# A nanobody against glucose-6-phosphate isomerase

Target, glucose-6-phosphate isomerase from Bacteroidota: MTTHTALSSITFFSDDLKGKEVINKVTSIGLLKDVFADEKSRAAIDQDKLVYEVQAYLPVQEGTLGGLYLGITKIHPGKVADEYFMTRGHFHELSDRAEYYWGIKGEGYLILMDRDRNTRMEKMTEGSLHYIQAHTAHRVVNTGNSILSFGACWPSDAGHDYKEIADHGFSARLMDQNGNPELVVV

Starting nanobody, numbered sequentially along the chain: QWQLVESGGGLVQAGGSLRLSCTASGFTLSSYISGWYRQTAGNEREWVAFIFIGGGTYYADSVKGRFTISRDNAKNTVYLQMNSLKPEDTAVYYCAALLIISPHGDLFALYWGQGTPVTVSS

Here is the predicted structure of the unmutated complex.
Amino acid sequence: MTTHTALSSITFFSDDLKGKEVINKVTSIGLLKDVFADEKSRAAIDQDKLVYEVQAYLPVQEGTLGGLYLGITKIHPGKVADEYFMTRGHFHELSDRAEYYWGIKGEGYLILMDRDRNTRMEKMTEGSLHYIQAHTAHRVVNTGNSILSFGACWPSDAGHDYKEIADHGFSARLMDQNGNPELVVV
Amino acid sequence: QWQLVESGGGLVQAGGSLRLSCTASGFTLSSYISGWYRQTAGNEREWVAFIFIGGGTYYADSVKGRFTISRDNAKNTVYLQMNSLKPEDTAVYYCAALLIISPHGDLFALYWGQGTPVTVSS
């Protein structure tokens, strides 16, 4: 019988997730067609301009019961017309699946929309912790002048209602109104 | 060890049909969004069709009405039926298994096949 102690292959300091199994992905303006309210303004921006990027650790297959994924997201500062840079967003498809997000650096908002399209927001800052209930669409918006970084832990068996967001969008958008972030009902 | 293997590509006359197949090994394909992409020389891969875990299907405007994506869970296989083919459909076709990165809502291709070339002659 052999007993062995192994070092972790993944490290996590501040907003940096490192390891050979960490997946890195960037999302540029060009990949967000029809996501922002003003598509003409979006199309006029350098299509390679970065909007957000993720480091993700996906240790199990999608759909694994009881599995967890972890990632760190960085949202660059910027706007499309008056609308702040943001993640695309989605609904959880499977019932009773929740997520945790936490702010690391910068500032912004987590926009939450339930199945009845009631919308609210939670301020995201360094040290903030956000419980996202099942059946809740979510989107993170950078309202600051620097990168907003946050961590996330989500289930490997959570379904996603991509069509609902792609077809119907969010009920409200976070807009810069005379220098102030305001949630604008649509 | 995870693999996606495409088959069914080839040369076909305009107006003809082809059926592409993509079989997964080492994982359960129906636990992922399955999709087809295509790539012409000097261009980025572009999406063609997706089938979601719940069975919903989505198509790029350029192929809507001509292409059909389907899945046989027992065979761990996803198909792309391509009808009324045009010379513009000439590309290397790639199968992908995808998931949504939850904090983003973006589709991320976790696994790619090697590609199968399709040539549509006029």

All structures and outcomes here are a model's predictions, plausible but untested by experiment.

## The CDR loops and the tip of CDR3

The first candidate combines Y32E in CDR1 with F52L in CDR2. Binder Y32 lies against target Q61 and E62, hydrogen bonding to the E62 backbone, while F52 rests on target Y162. Predicted binding is reduced, so the starting design remains the baseline. The complex cannot be modelled reliably. Lost aromatic surface may be responsible, but the two substitutions cannot be separated here.

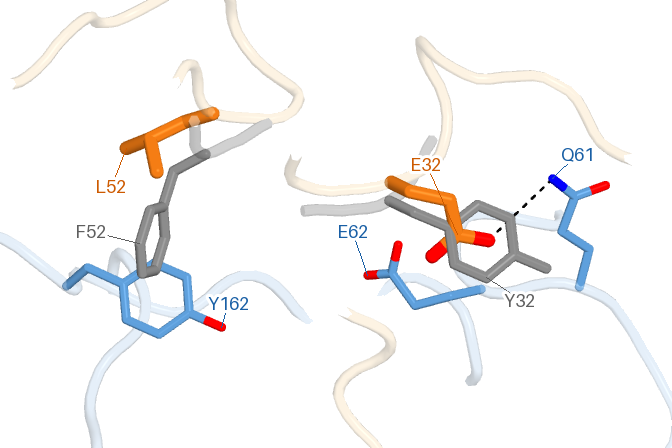
Y32E and F52L near target Q61, E62 and Y162, with old side chains gray, new ones orange and target residues blue. The close-ups each come from a single predicted structure, whose polar contacts are dashed; the text counts only contacts that most of the models share.

P103I and H104Y alter the CDR3 tip. Binder P103 sits among target Y101, F150, A152 and W154. H104 contacts target Y52 and V54 and hydrogen bonds to T73 and the backbone of R88 and G89. The pair reduces predicted binding and leaves no dependable pose. Larger side chains, or the loss of proline's rigidity, may disturb the fit.

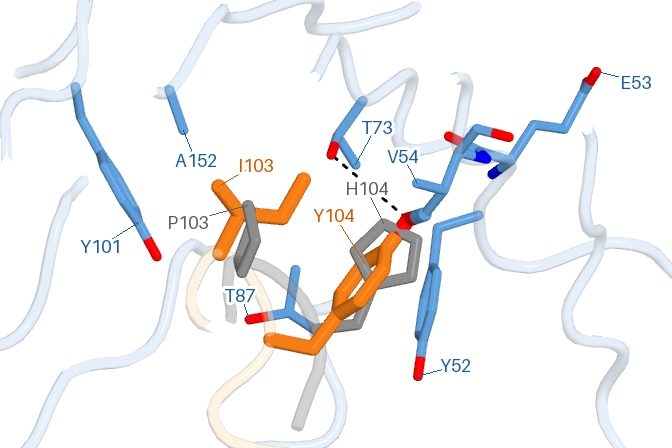
P103I and H104Y among target Y52, V54, T73, Y101 and A152.

Next come Y58D in CDR2 and F108T in CDR3. Binder Y58 only grazes target K163, while F108 leans on target I23 and K25. Predicted binding is improved, and both substitutions join the baseline. T108 keeps the K25 contact, and D58 has no steady partner. Binder T28 gains a backbone hydrogen bond to target Q61 and L110 reaches target L58, though P103 leaves target Y101. The benefit may come from these indirect adjustments.

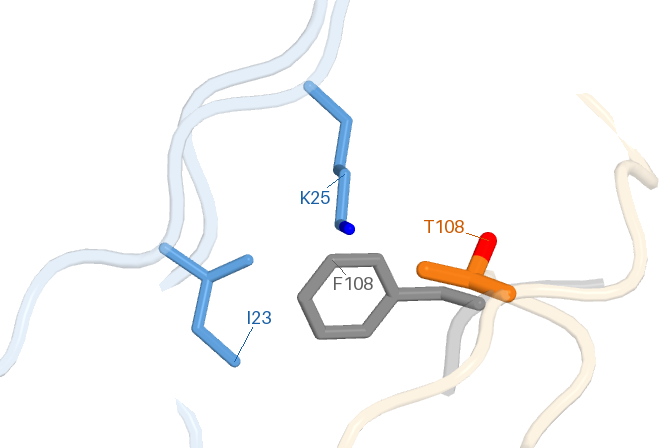
F108T beside target I23 and K25.

I53Q and G56N in CDR2 accompany S102N in CDR3. Binder I53 touches target H160, G56 has no consistent contact, and S102 hydrogen bonds to target E99, Y101 and H138. Predicted binding is reduced. No trustworthy pose emerges, so crowding of the serine's polar network is only one possible cause.

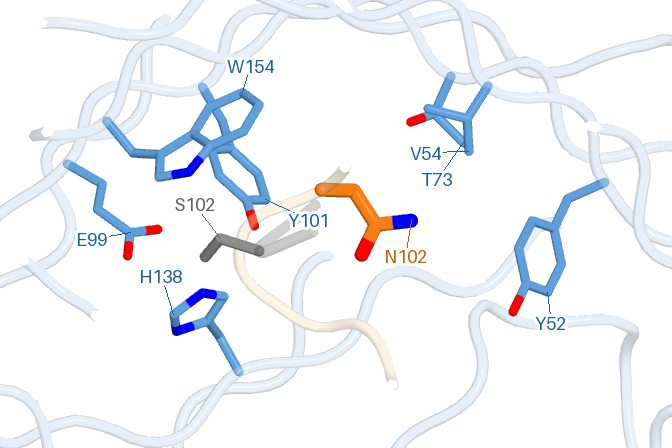
S102N near target E99, Y101, H138 and W154.

H104W alone replaces a histidine that now contacts target Y52, V54 and T87 and pairs with the backbone of R88 and G89. The result is a large reduction in predicted binding, and histidine stays. The binder's placement is uncertain, but the bulkier indole may not fit the loop's present arrangement.

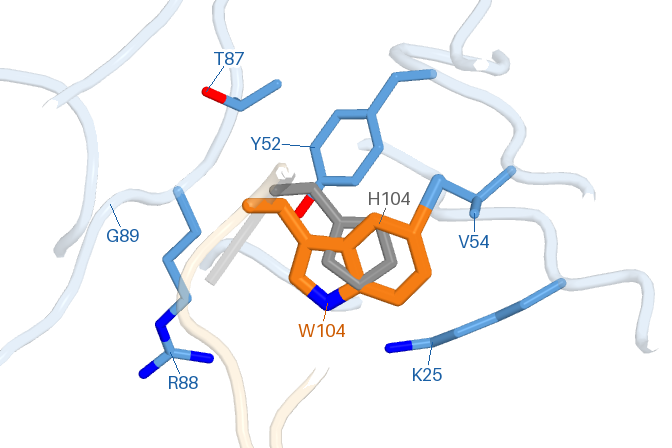
H104W among target Y52, V54, T87, R88 and G89.

## The CDR3 base and the target's L58 to E62 loop

L99R changes a CDR3 leucine that rests against target E62. Predicted binding improves, and R99 is carried forward. The arginine lies along target L58 and hydrogen bonds to Y69 and the V60 backbone, so its long stem and polar tip appear to suit this site. The pose also shifts: binder W47 and F50 meet target H90 and F52 meets target F91, while T28 and Y32 lose contacts with target Q61 and E62. The new aromatic packing may supply part of the gain.

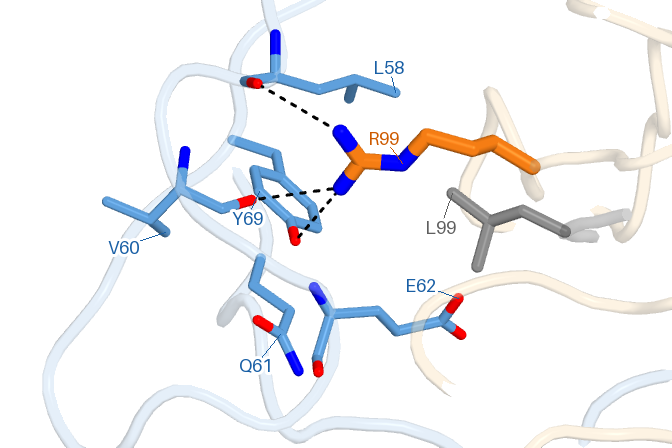
L99R beside target L58, V60, E62 and Y69.

S102N returns, paired with L110M in CDR3. In the shifted pose, binder S102 only brushes target V54, E93 and W154, and L110 scarcely reaches target I23. Predicted binding is essentially unchanged, and neither is kept. N102 remains loosely engaged, M110 settles on I23, and binder I101 loses its own I23 contact. With its earlier hydrogen bonds gone, position 102 seems tolerant of asparagine.

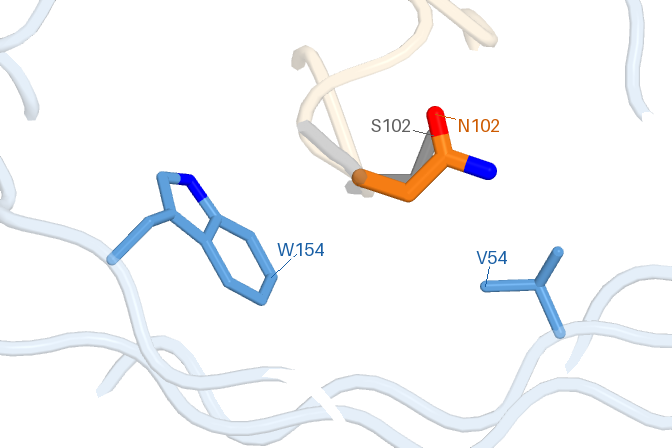
S102N near target V54 and W154.

In CDR1, S31N replaces a serine hydrogen bonded to target Q61. Predicted binding stays about level, so the baseline keeps serine. Asparagine preserves the bond and adds some packing against Q61, suggesting that either small polar residue serves.

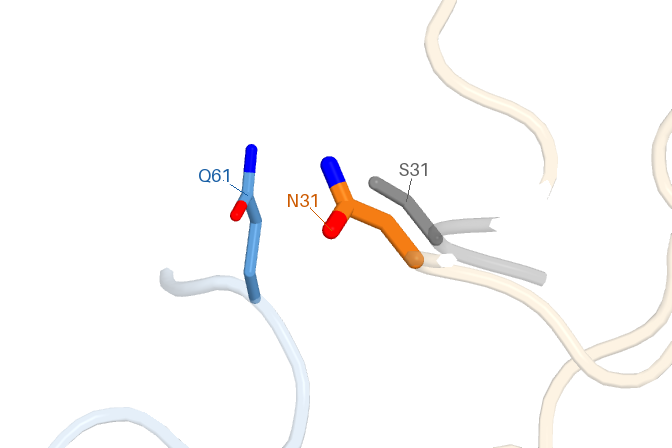
S31N beside target Q61.

## CDR3 and the target's T87 to F91 loop

I100L and G105M are tried together. Binder I100 nestles against target F91 and Y162, and G105 makes a backbone-to-backbone hydrogen bond with target H90. Predicted binding is sharply reduced, with no reliable pose. Glycine may permit a close approach that methionine blocks, although leucine's different branching could also matter.

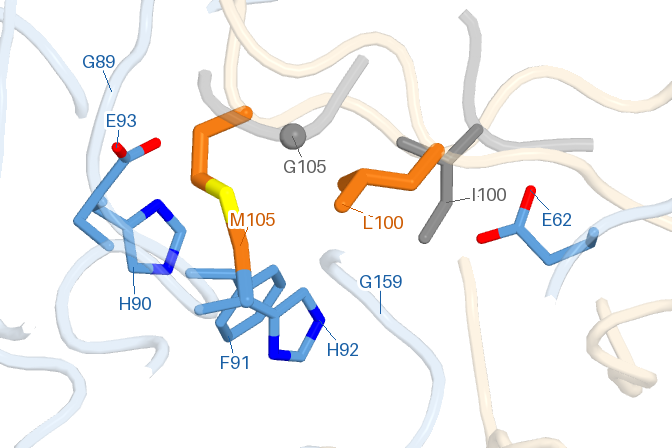
I100L and G105M near target E62, G89, H90 and F91.

R99S, I100T and P103A shrink three CDR3 side chains. Binder R99 engages target L58, V60 and Y69, I100 meets target F91 and Y162, and P103 contacts target Y101, A152 and W154. This greatly reduces predicted binding. S99 and T100 hydrogen bond to target E62 instead, while A103 loses A152 and gains a backbone bond to target H138. The new polar contacts apparently cannot replace the lost packing and arginine bonds.

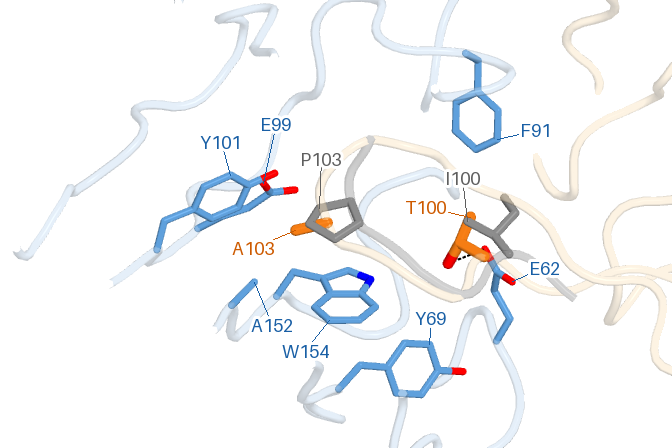
I100T and P103A near target E62, F91, Y101, A152 and W154.

P103Y and H104N revisit the tip, where the proline lies on target Y101, A152 and W154 and the histidine touches target T87 and bonds to the G89 backbone. Predicted binding is reduced. Both new residues hydrogen bond to T87, and Y103 packs broadly, including against target Y101, H138 and F150. These contacts do not explain the decline, though binder D58 loses its bond to target H90 and I101 leaves target I23.

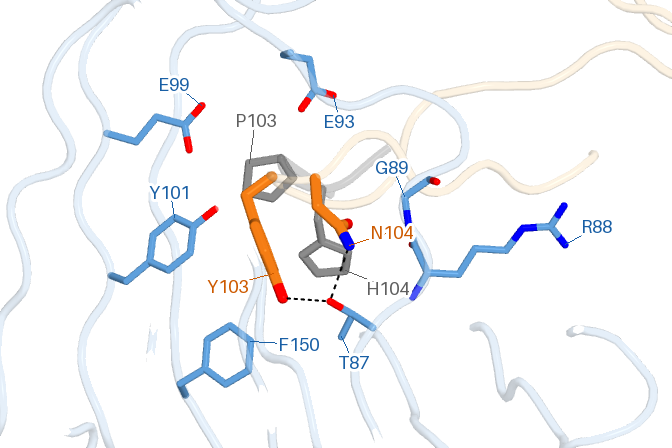
P103Y and H104N among target T87, R88, G89, Y101 and F150.

I100S and H104T replace the isoleucine on target F91 and Y162 and the histidine beside target T87 and G89. A steep reduction in predicted binding follows. T104 contacts target Y52 and T87 and retains backbone pairing, but S100 finds no lasting partner. The pose shifts, taking binder W47, F50 and F52 off target H90 and F91. Lost hydrophobic packing probably outweighs the hydrogen bonds that binder S102 gains.

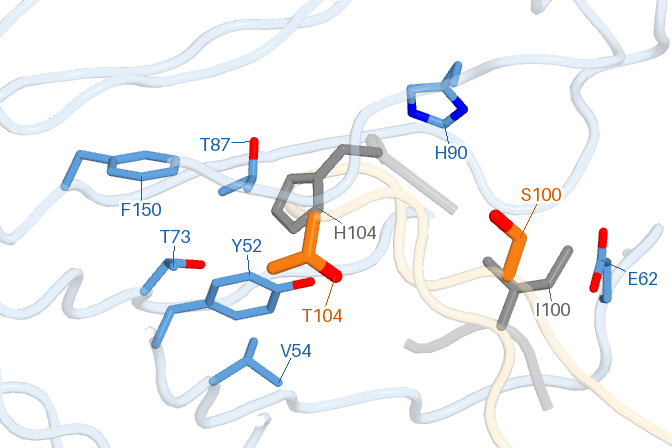
I100S and H104T near target Y52, E62, T87 and H90.

L107W enlarges a CDR3 residue that lies against target H90 and F91 and bonds through its backbone to target K25. Predicted binding is reduced. Tryptophan keeps those contacts and adds target R88, but binder F50 loses H90 and D106 loses its hydrogen bond to target Y52. The larger ring may gain surface at its neighbors' expense.

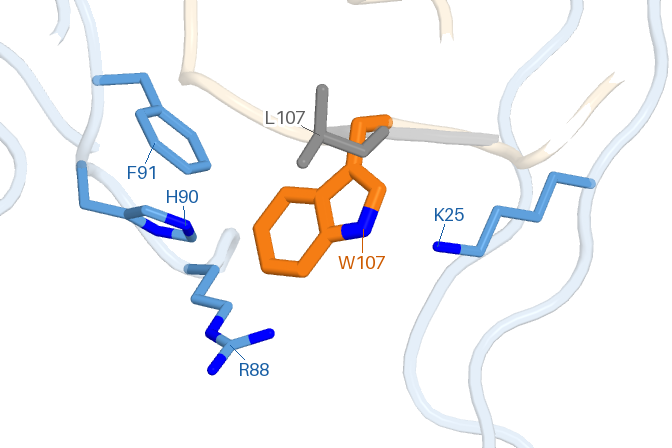
L107W beside target K25, R88, H90 and F91.

## The target's strands and neighboring loops

The next candidate carries S31Y, R99L and I101L. Binder S31 bonds to target Q61, R99 engages target L58, V60 and Y69, and I101 covers target I23, K25, V54 and A56. Together they reduce predicted binding. Y31 and L99 both contact target E62, L101 moves to target L58, and the pose shifts, losing the aromatic packing on target H90 and F91. This fits a role for R99 in holding the pose, without isolating it.

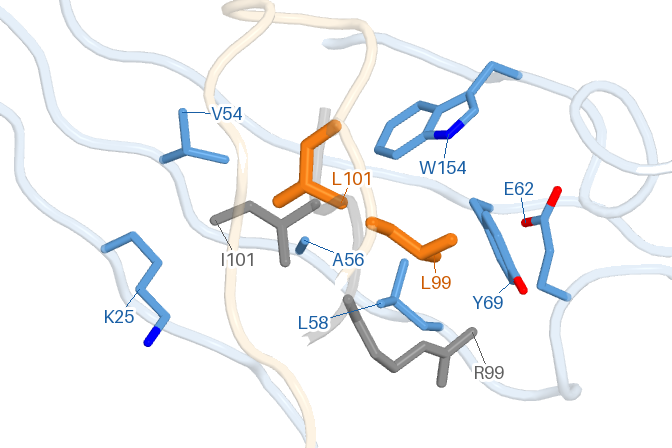
R99L and I101L near target K25, V54, L58, E62 and Y69.

I100A shortens the side chain on target F91 and Y162, while T108E replaces one in slight contact with target I23 and K25. Predicted binding is reduced. A100 merely skims target L58 and E62, and E108 forms no salt bridge with K25. Binder R99 and G105 also lose hydrogen bonds, suggesting that the loop as a whole sits less securely.

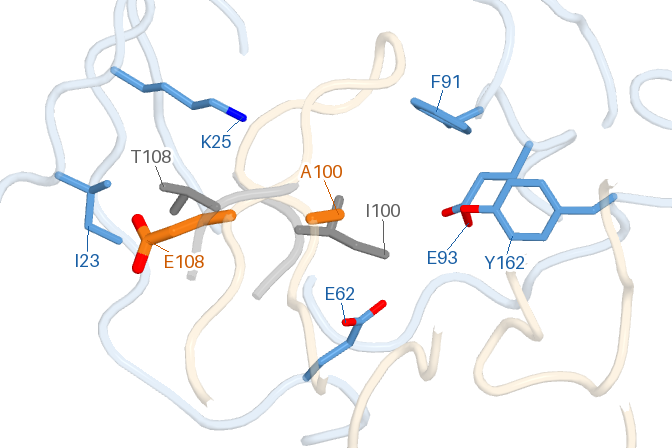
I100A and T108E near target I23, K25, F91 and Y162.

F52L is now tried alone, at a CDR2 position touching target F91 and Y162. There is no appreciable change in predicted binding, and phenylalanine stays. Leucine reaches both partners, so hydrophobic bulk seems sufficient in this pose without an aromatic ring.

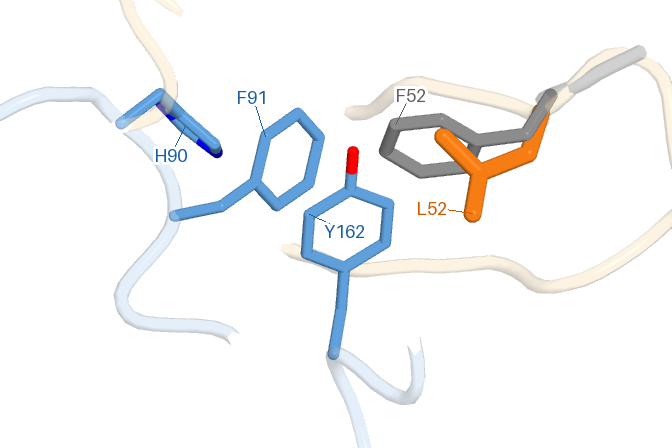
F52L beside target H90, F91 and Y162.

I101V, H104W and T108Y are combined in CDR3. Binder I101 covers target I23, K25, V54 and A56, H104 meets target T87 and G89, and T108 lightly touches target I23 and K25. Predicted binding is improved, and all three enter the baseline. V101 and Y108 both rest on I23 and K25. W104 keeps the G89 backbone bond, hydrogen bonds to target Y52, and fits among target Y52, T73, T87, R88, Y101 and F150. Since H104W alone sharply reduces predicted binding on an earlier baseline, the pose adopted with R99 or the smaller V101 may make room for it. No single substitution can be credited.

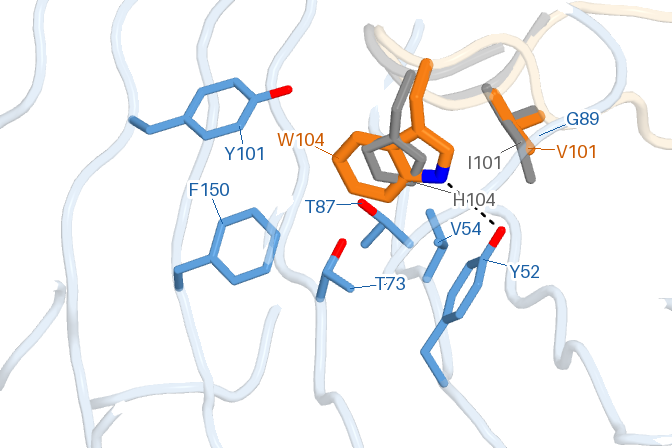
H104W and I101V near target Y52, V54, T73, T87, Y101 and F150.

## The whole interface

This candidate is the best overall, carrying Y58D, L99R, I101V, H104W and F108Y relative to the start. Its predicted binding is greatly improved over the starting design, and its interface is modelled with moderate confidence.

Final nanobody: QWQLVESGGGLVQAGGSLRLSCTASGFTLSSYISGWYRQTAGNEREWVAFIFIGGGTDYADSVKGRFTISRDNAKNTVYLQMNSLKPEDTAVYYCAALRIVSPWGDLYALYWGQGTPVTVSS

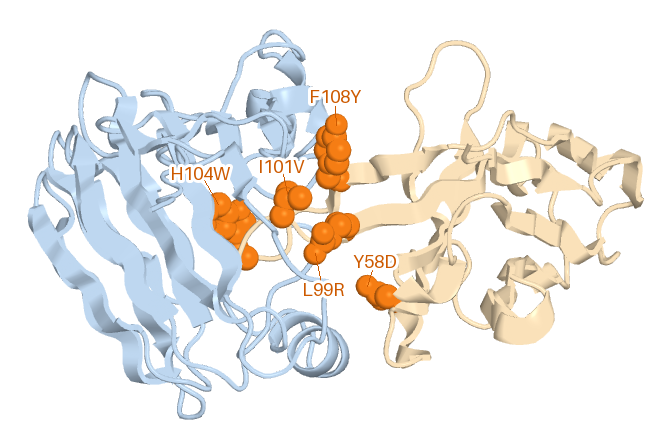
The final complex, with the target pale blue, the binder pale orange and side chains that differ from the start as orange spheres.

The predictions favor an interface carried mainly by CDR3. Binder position 99 suits arginine, which reaches target Y69 and the backbone of L58 and V60. Position 100 suits isoleucine against target F91, while valine at 101 and tyrosine at 108 together cover target I23 and K25. At the tip, the favored combination is proline at 103 against target Y101 and W154, tryptophan at 104 where the surrounding loop accommodates it, and glycine at 105 against the target H90 backbone. Binder D106 bonds to target Y52. Around target H90 and F91, binder W47, F50, F52 and L107 provide hydrophobic packing, and D58 adds a hydrogen bond.

The predictions disfavor tryptophan at binder position 107, and combinations that shorten R99, put a small or polar residue at 100, or replace P103 or G105. Extra contacts at one position are not enough: the predictions favor those that also preserve the arginine's hydrogen bonds and the packing around target H90 and F91.